Side-chain swaps in an antibody Fv against ribonuclease VapC

The starting design is an antibody Fv, made of a VH and a VL chain, modelled against loops and neighboring helices of the bacterial ribonuclease VapC.

Target: MIIDTSALIAVLTGEEGSEALVEAIVAERGGIPAPAMVEFVRVASNQRFGLRAEAEDMLAKFERRGCATLAFTHDHARIANEAEPLYGSGNGNGGPLNLLDLMVYAVARERGEPLLCTGKDFAVTDIALHKASRPW

Starting design: VH: EVQLVESGAEVKKPGSSVKVSCKASGGTFSGKFISWVRQAPGQGLEWMGRIIPSRGVTRYAQKFQGRVTITADESTSTAYMELSSLRSEDTAVYYCARIDAGYSDDSKEYWGQGTTVTVSS VL: QSALTQPASVSGSLGQSVTISCTGTSSDVENLGNPSWYQQHPGKAPNLMIYDNKRQSGVSNRFSGSKSGNTASLTISGLQAEDEADYYCSSYLPEGRKVFGGGTKLTVL

Here is the predicted structure of the unmutated complex.
């Protein structure tokens, strides 16, 4: 299972359905793409959120439980570039995936693993979503 | 649609406490931030504090630290602000606001109608 | 005592443009965190118009926000009578705390 930033933020703030996300992460451990880890801490550090310490503690707890950080490789870059005209929001393409979403997509696509996420953006792509995801 | 309904107006004596409630209808507090802002007659807006109801995490303005307590009950979608040791300068309209922090840069805010608290000597 | 300074009042004629400034006056607001602008009509709750220099949904494109260093600006073009209101800037402080400016009364002449 690949863990997107949206799932991490949902757990951090206690969004509706976040209990099922926690259960999936604890049961399967999963992998966090390195770009998603950076985005998670950056979003939590936004002064409106003010939850950087809580986010860092959460990541440390997941690491102790065996969640891996997954590298973003050259092969992932190639997959993200191929996906950009199909799903990308930049360059007038009108798709749902921003730059960091394309990177997470590429890791999930390459590994053939379901993505744990919230929101609509990944639901319209060709990758499988984990059953605990909330794709609305 | 989300609506925030605050409790009714109150008249209080100096040295007492007030507890204002803020109930959401048409939505929940799950993953949301609830803020309290007051406005004295003829004065500007003053941020008092906030809570993340699902986590119980609070932040208070330094001016109110030690006098304000913000709580929430997710099961009733109700937030509370209690201000103690009331003084005449605490006479104000007290607003609650639900802030949809969101994962993206968009932000939506839903404000209550305000609760008038009068501290009468 | 506000860490954000706004002019007490500004005025402009119908159809003209006005700019309201908001300047951080302490180290905590030196690089304004998520600067926002609120409009408040008499007897009403504040209404969020601009968040982090982005116009909120349903807000006229006559309203625009900008930031340079520790100063945020609200520009209202093509002034209309309904724009007469109080305007507050806000900034987030570290740890998710927030501060409002003192407010600016806009008079439309």
């Amino acid at each position: 299972m690949i863990i997107d930033t949206s799932a991490l933020i949902a757990v951090l703030t206690g969004e509706e359905g976040s209990e099922a996300l926690v259960e999936a992460i604890v049961a399967e451990r999963g992998g966090i793409p390195a770009p998603a880890m950076v985005e998670f801490v950056r979003v939590a550090s936004n002064q409106r959120f003010g939850l950087r310490a809580e986010a860092e503690d959460m990541l440390a707890k997941f690491e102790r439980r065996g969640c891996a950080t997954l590298a973003f490789t050259h092969d992932h870059a190639r997959i993200a570039n191929e996906a950009e005209p199909l799903y990308g929001s930049g360059n007038g393409n009108g798709g749902p995936l921003n730059l960091l979403d394309l990177m997470v997509y590429a890791v999930a696509r390459e590994r053939g693993e379901p993505l744990l996420c919230t929101g609509k953006d990944f639901a319209v792509t060709d990758i499988a979503l984990h059953k605990a995801s909330r794709p609305w | 649609e989300v609506q925030l309904v605050e409790s009714g107006a109150e008249v209080k004596k100096p040295g007492s406490s007030v507890k204002v409630s803020c109930k959401a209808s048409g939505g929940t507090f799950s993953g949301k931030f609830i803020s309290w802002v007051r406005q004295a007659p003829g004065q500007g807006l003053e941020w008092m504090g906030r809570i993340i109801p699902s986590r119980g995490v609070t932040r208070y303005a330094q001016k109110f630290q030690g006098r304000v307590t913000i709580t929430a009950d997710e099961s009733t979608s109700t937030a509370y602000m209690e201000l103690s040791s009331l003084r005449s300068e605490d006479t104000a309209v007290y607003y609650c606001a639900r802030i949809d922090a969101g994962y993206s840069d968009d932000s939506k805010e839903y404000w209550g109608q305000g609760t008038t608290v009068t501290v009468s000597s | 005592q506000s860490a954000l300074t706004q002019p007490a009042s500004v005025s402009g004629s119908l159809g003209q443009s006005v700019t309201i400034s908001c300047t951080g006056t302490s180290s905590d607001v030196e690089n304004l965190g998520n600067p926002s602008w609120y409009q408040q009509h008499p007897g009403k709750a504040p209404n969020l118009m601009i968040y982090d220099n982005k116009r909120q949904s349903g807000v006229s494109n006559r309203f625009s926000g900008s930031k340079s260093g520790n100063t945020a600006s609200l520009t209202i073009s093509g002034l209309q009578a309904e724009d007469e209101a109080d305007y507050y800037c806000s900034s987030y402080l570290p740890e998710g705390r927030k501060v409002f400016g003192g407010g600016t009364k806009l008079t439309v002449l």

All structures and outcomes here come from computation, and none has been measured in an assay. Numbering is sequential along each chain. Binder residues are marked VH or VL, and the rest belong to VapC.

Both chains gather around the target loop from Gln47 to Gly50. CDR-H2 runs from this loop and nearby Glu54 across to Val11, Thr13 and Gly14, with CDR-H1 beside it. In CDR-H3, VH Tyr103 lies against the helical residues Thr5, Ile9, Glu39 and Val43. Each design is compared with the baseline, the best design so far, which at first is the starting one.

Problem 1. VH Arg59, in CDR-H2, forms a salt bridge with Glu54 and a hydrogen bond to the Gly50 backbone. Rank VH Arg59Ser against the baseline: which is predicted to bind more strongly?

Solution. The baseline, by a wide margin. The variant cannot be placed reliably on VapC, so its contacts are unknown. Serine is short and uncharged, and presumably replaces neither interaction.

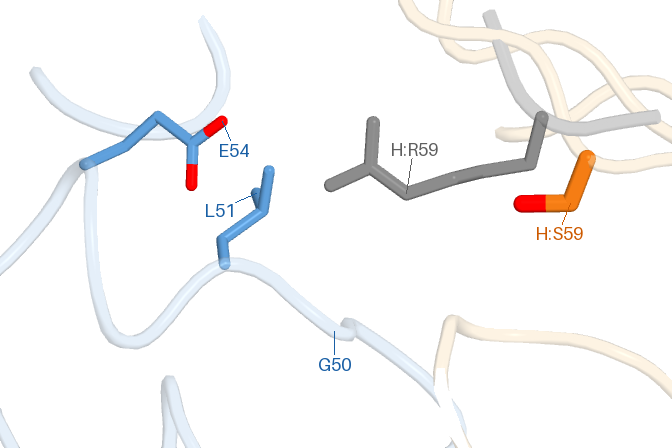
VH Arg59Ser with target Gly50, Leu51 and Glu54, showing the old side chain in gray, the new one in orange and target residues in blue. These views use one predicted model apiece and draw its polar contacts as dashes; a bond that most other predictions lack is treated as absent in the text.

Problem 2. VH Arg50, in CDR-H2, hydrogen-bonds to the backbone of Arg48 and Phe49. Is VH Arg50Trp deleterious to binding?

Solution. Yes, it is predicted to be severely deleterious, and no dependable bound structure emerges. Arginine can donate hydrogen bonds to neighboring carbonyls at once, which a bulky indole probably cannot imitate.

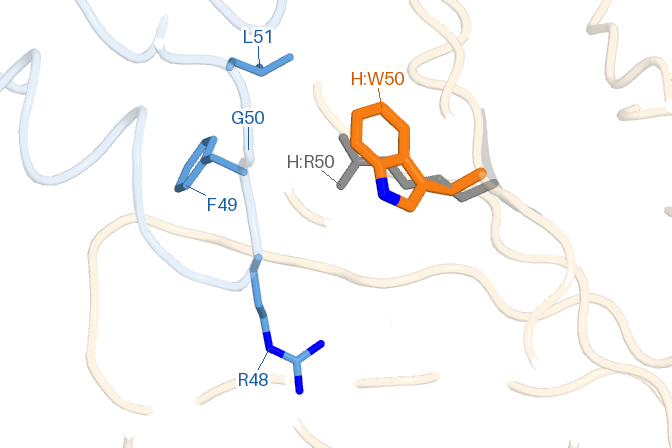
VH Arg50Trp beside target Arg48, Phe49, Gly50 and Leu51.

Problem 3. VH Arg50Tyr puts a phenol in place of the same link to the Arg48 and Phe49 backbone. Is it worth synthesizing for tighter binding?

Solution. No, it is expected to bind far worse. Its placement is uncertain, but a hydroxyl on a rigid ring seems a poor substitute for arginine's flexible, charged tip.

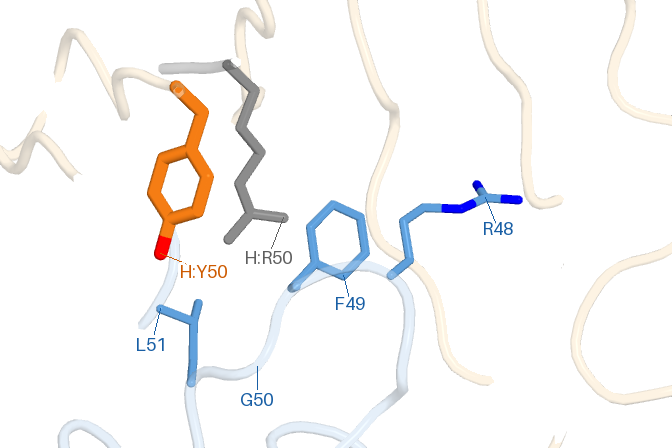
VH Arg50Tyr with the target stretch from Arg48 to Leu51.

Problem 4. VL Gly96, in CDR-L3, shares a backbone-to-backbone hydrogen bond with Gln47. In which direction does VL Gly96Asn push binding?

Solution. Downward, in the prediction. The asparagine rests against Gln47 and bonds to its backbone, replacing the direct link between main chains. Elsewhere, VH Gly31 and VH Ser54 gain bonds to the Thr13 backbone, while VH Ser54 leaves Gly14 and VH Ser30 leaves Glu16. Making room for a side chain may shift how the whole Fv sits.

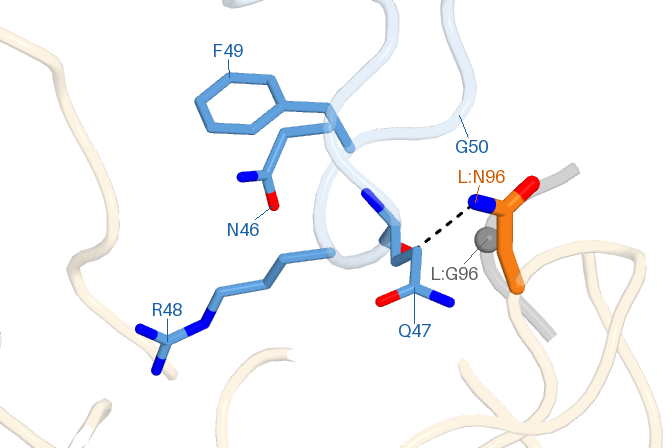
VL Gly96Asn with the target loop from Asn46 to Gly50.

Problem 5. VH Arg50His offers an imidazole where arginine holds the backbone of Arg48 and Phe49. Does it leave binding unchanged?

Solution. No, predicted binding falls sharply, and the complex is too uncertain to read. Histidine is shorter and mostly neutral, so it probably lacks the reach and charge needed here.

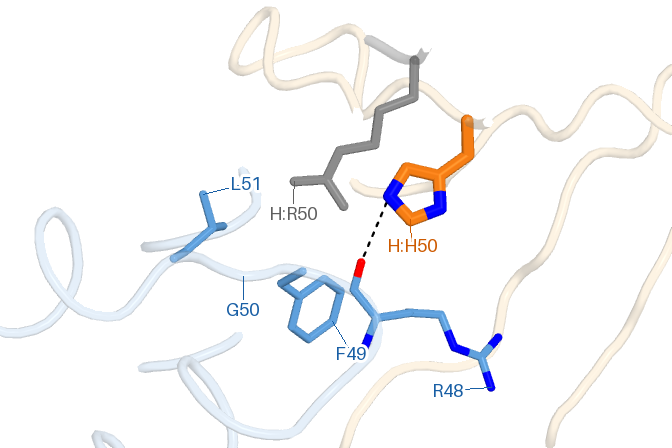
VH Arg50His near target Arg48, Phe49, Gly50 and Leu51.

Problem 6. VL Asn34, in CDR-L1, only grazes Asn46 and Arg48. Which binds more strongly, VL Asn34Tyr or the baseline?

Solution. Neither; they are predicted to be about equivalent, and the swap is not kept. Tyrosine lies against both residues and hydrogen-bonds to Asn46. The contacts do not explain why this brings no gain.

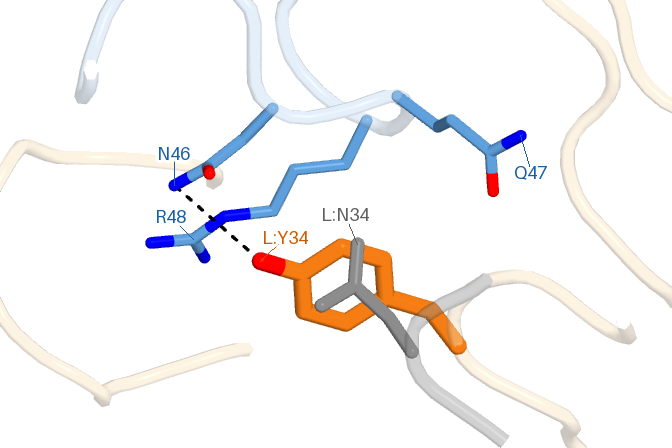
VL Asn34Tyr with target Asn46, Gln47 and Arg48.

Problem 7. VH Arg55, in CDR-H2, hydrogen-bonds to the Val11 backbone and leans on Thr13. Is VH Arg55His deleterious?

Solution. Yes, computed binding is weaker. Histidine touches Leu12 and bonds to its backbone instead. VH Ser54 moves its bond from the Gly14 backbone to that of Thr13, and the VH Asp100 backbone gains one to Arg48. Arginine's charge may better suit the exposed carbonyls at the end of this target helix.

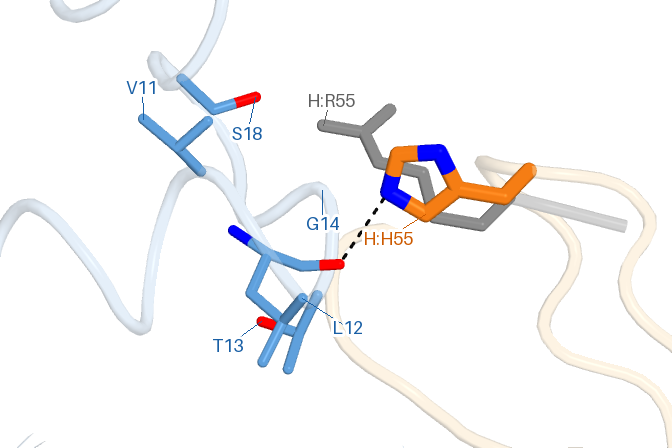
VH Arg55His beside target Val11, Leu12, Thr13 and Gly14.

Problem 8. VH Arg59Thr puts a small, branched side chain where arginine engages Gly50 and Glu54. Is it worth making if the goal is tighter binding?

Solution. No, it is predicted to bind much more weakly. There is no trustworthy pose to inspect, but threonine, like serine, has no charge to offer Glu54 and probably falls short of Gly50.

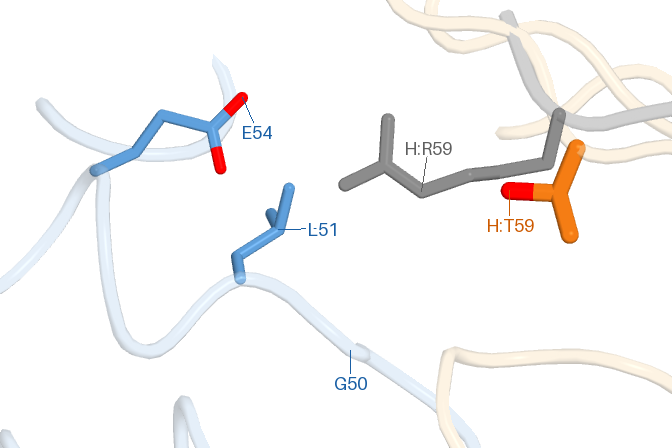
VH Arg59Thr with target Gly50, Leu51 and Glu54.

Problem 9. VL Tyr92, in CDR-L3, rests against Gln47 and Arg48. Which way does VL Tyr92Trp push binding?

Solution. Predicted binding moves downward. Tryptophan meets the same residues, so the contacts alone do not account for the loss. The larger ring may fit less comfortably against the loop.

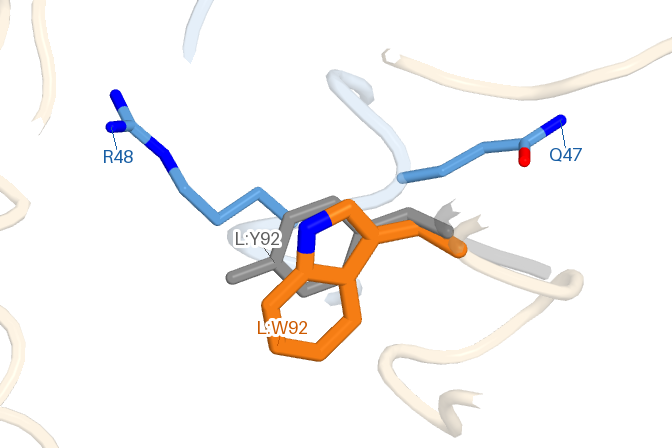
VL Tyr92Trp beside target Gln47 and Arg48.

Problem 10. VH Arg55Leu places a hydrocarbon side chain where arginine meets Thr13 and the Val11 backbone. Does binding stay the same?

Solution. No, it is expected to go down, and the variant's position on VapC is uncertain. Leucine's side chain cannot donate a hydrogen bond. Taken with histidine, this suggests a preference for a long, positively charged donor.

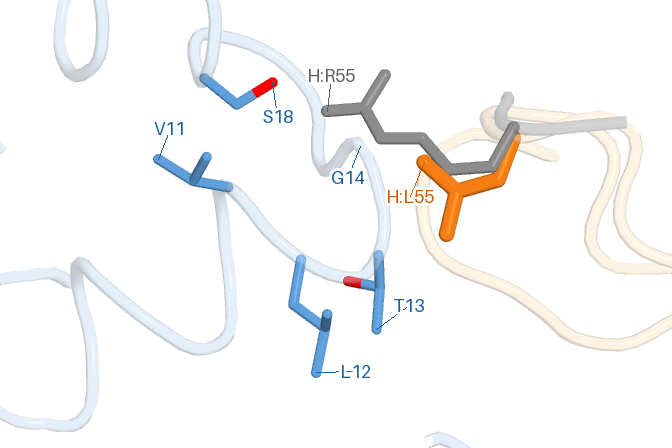
VH Arg55Leu, laid onto the baseline's pose, with target Val11, Leu12, Thr13 and Gly14.

Problem 11. VH Arg59Gln brings a fairly long, polar side chain to the position that links Gly50 and Glu54. How does it rank against the baseline?

Solution. The baseline is predicted to bind far more strongly, and the variant finds no convincing placement. Glutamine can donate hydrogen bonds yet fares as serine and threonine do, which points to arginine's charge, its full length, or both.

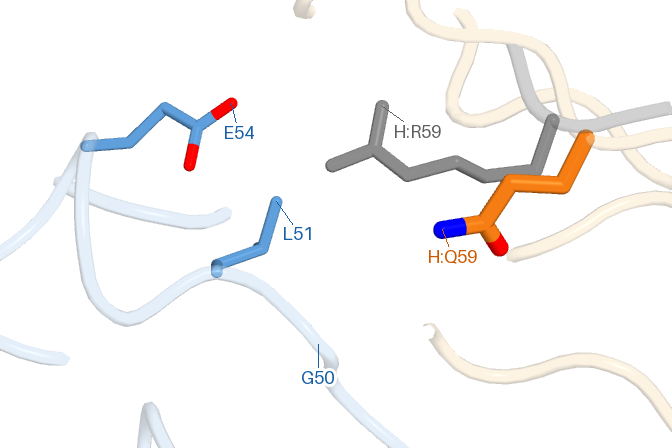
VH Arg59Gln near target Gly50, Leu51 and Glu54.

Problem 12. VH Ser104, in CDR-H3, makes no consistent contact with VapC. Is VH Ser104His deleterious to binding?

Solution. No, it is predicted to be advantageous, and this design becomes the baseline. Histidine settles against Thr118 and Gly119, hydrogen-bonding to both the backbone and the side chain of Thr118. It likely helps by reaching a target loop that serine is too short to hold.

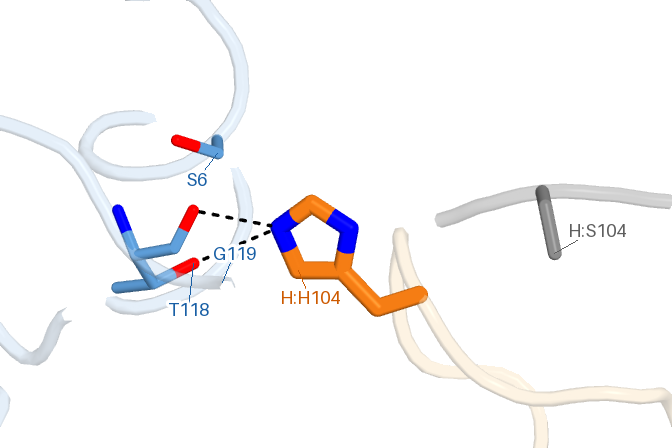
VH Ser104His, with the old binder laid onto the new pose, beside target Ser6, Thr118 and Gly119.

Problem 13. VH Ile52, in CDR-H2, sits against Leu51. Is VH Ile52Leu worth synthesizing for tighter binding?

Solution. Yes, likely so: predicted binding improves, and the swap joins VH Ser104His in the baseline. Leucine keeps Leu51 and also reaches Thr13. VH Arg55 loses touch with Thr13, while VH Ser54 shifts its bond from the Gly14 backbone to that of Thr13. Branching farther from the main chain seems to fill this space better.

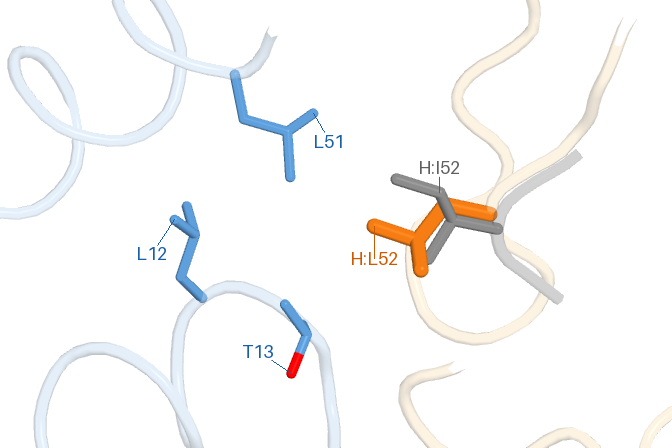
VH Ile52Leu with target Leu12, Thr13 and Leu51.

Problem 14. VH Leu52 now touches both Thr13 and Leu51. In which direction does VH Leu52Asp move binding?

Solution. Steeply downward in the prediction, so leucine stays. Aspartate loses Thr13 and hardly reaches Leu51. VH Ser54 no longer rests on Gly14, although VH Gly31 gains a main-chain bond with Thr13. The likely cost is lost nonpolar contact, together with a charge placed beside a hydrophobic side chain.

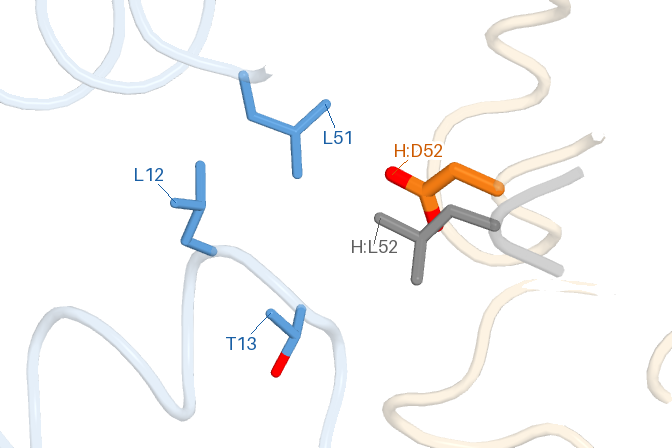
VH Leu52Asp near target Leu12, Thr13 and Leu51.

Problem 15. VH Ser107, in CDR-H3, hydrogen-bonds to Arg48 in the starting design but only brushes it in the current baseline. Does VH Ser107Tyr leave binding unchanged?

Solution. No, predicted binding goes up, and the swap is kept. Tyrosine lies against Arg48, while VL Tyr51 stops doing so. The VH Gly102 backbone gains a bond to Arg48, and VH Gly31 gains a main-chain bond with Thr13. An aromatic ring is a good partner for arginine and may steady it against CDR-H3.

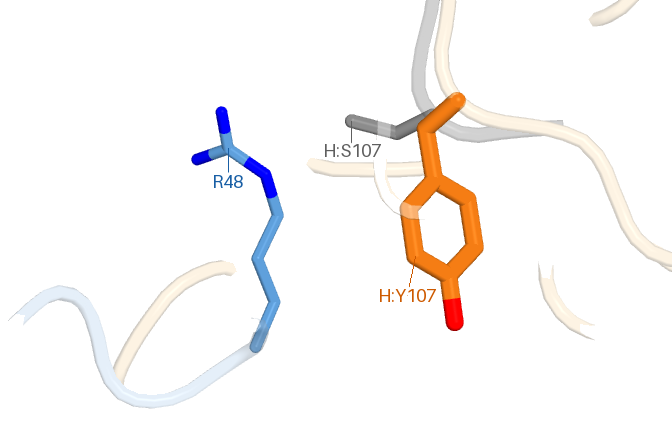
VH Ser107Tyr beside target Arg48.

The best design overall is VH Ile52Leu + Ser104His + Ser107Tyr. It is predicted to bind far better than the starting design, and its interface is modelled with confidence.

Final design: VH: EVQLVESGAEVKKPGSSVKVSCKASGGTFSGKFISWVRQAPGQGLEWMGRILPSRGVTRYAQKFQGRVTITADESTSTAYMELSSLRSEDTAVYYCARIDAGYHDDYKEYWGQGTTVTVSS VL: QSALTQPASVSGSLGQSVTISCTGTSSDVENLGNPSWYQQHPGKAPNLMIYDNKRQSGVSNRFSGSKSGNTASLTISGLQAEDEADYYCSSYLPEGRKVFGGGTKLTVL

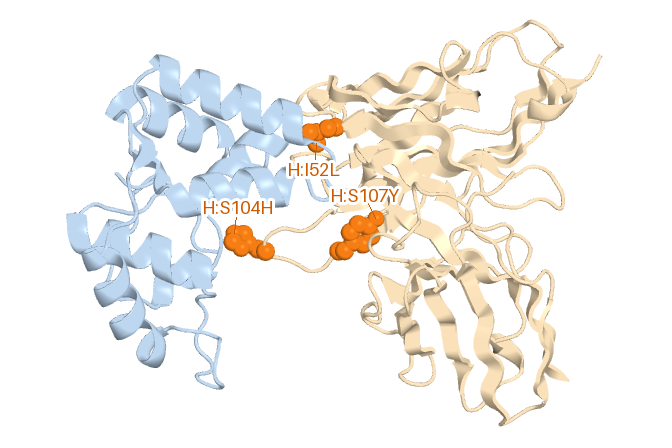
The whole final complex, with VapC in pale blue, the Fv in pale orange and the side chains of VH Ile52Leu + Ser104His + Ser107Tyr as orange spheres.

Against VapC, the predictions favor a binder that holds the loop around Arg48 by its backbone. VH Arg50 bonds to Arg48 and Phe49, while VH Arg59 bonds to Gly50 and pairs with Glu54, and every replacement tried at either position brings a large predicted loss. Arginine is also preferred at VH 55, by the helix end at Val11 and Leu12, though the penalty for changing it is smaller.

Around these anchors, the predictions favor a nonpolar leucine at VH 52 between Thr13 and Leu51, a hydrogen-bonding histidine at VH 104 reaching Thr118, and an aromatic tyrosine at VH 107 against Arg48. VH Phe33 and VH Tyr103 also cover nonpolar target surface, but no swap tests their contribution.

The predictions disfavor rings or shorter neutral residues in place of the anchoring arginines, aspartate at VH 52, and extra bulk beside Gln47, where VL Tyr92 and VL Gly96 outrank the larger residues tried. Added contacts do not always raise predicted binding, as VL Asn34Tyr shows. The gains come where a side chain extends the interface while the anchors on the Arg48 loop stay in place.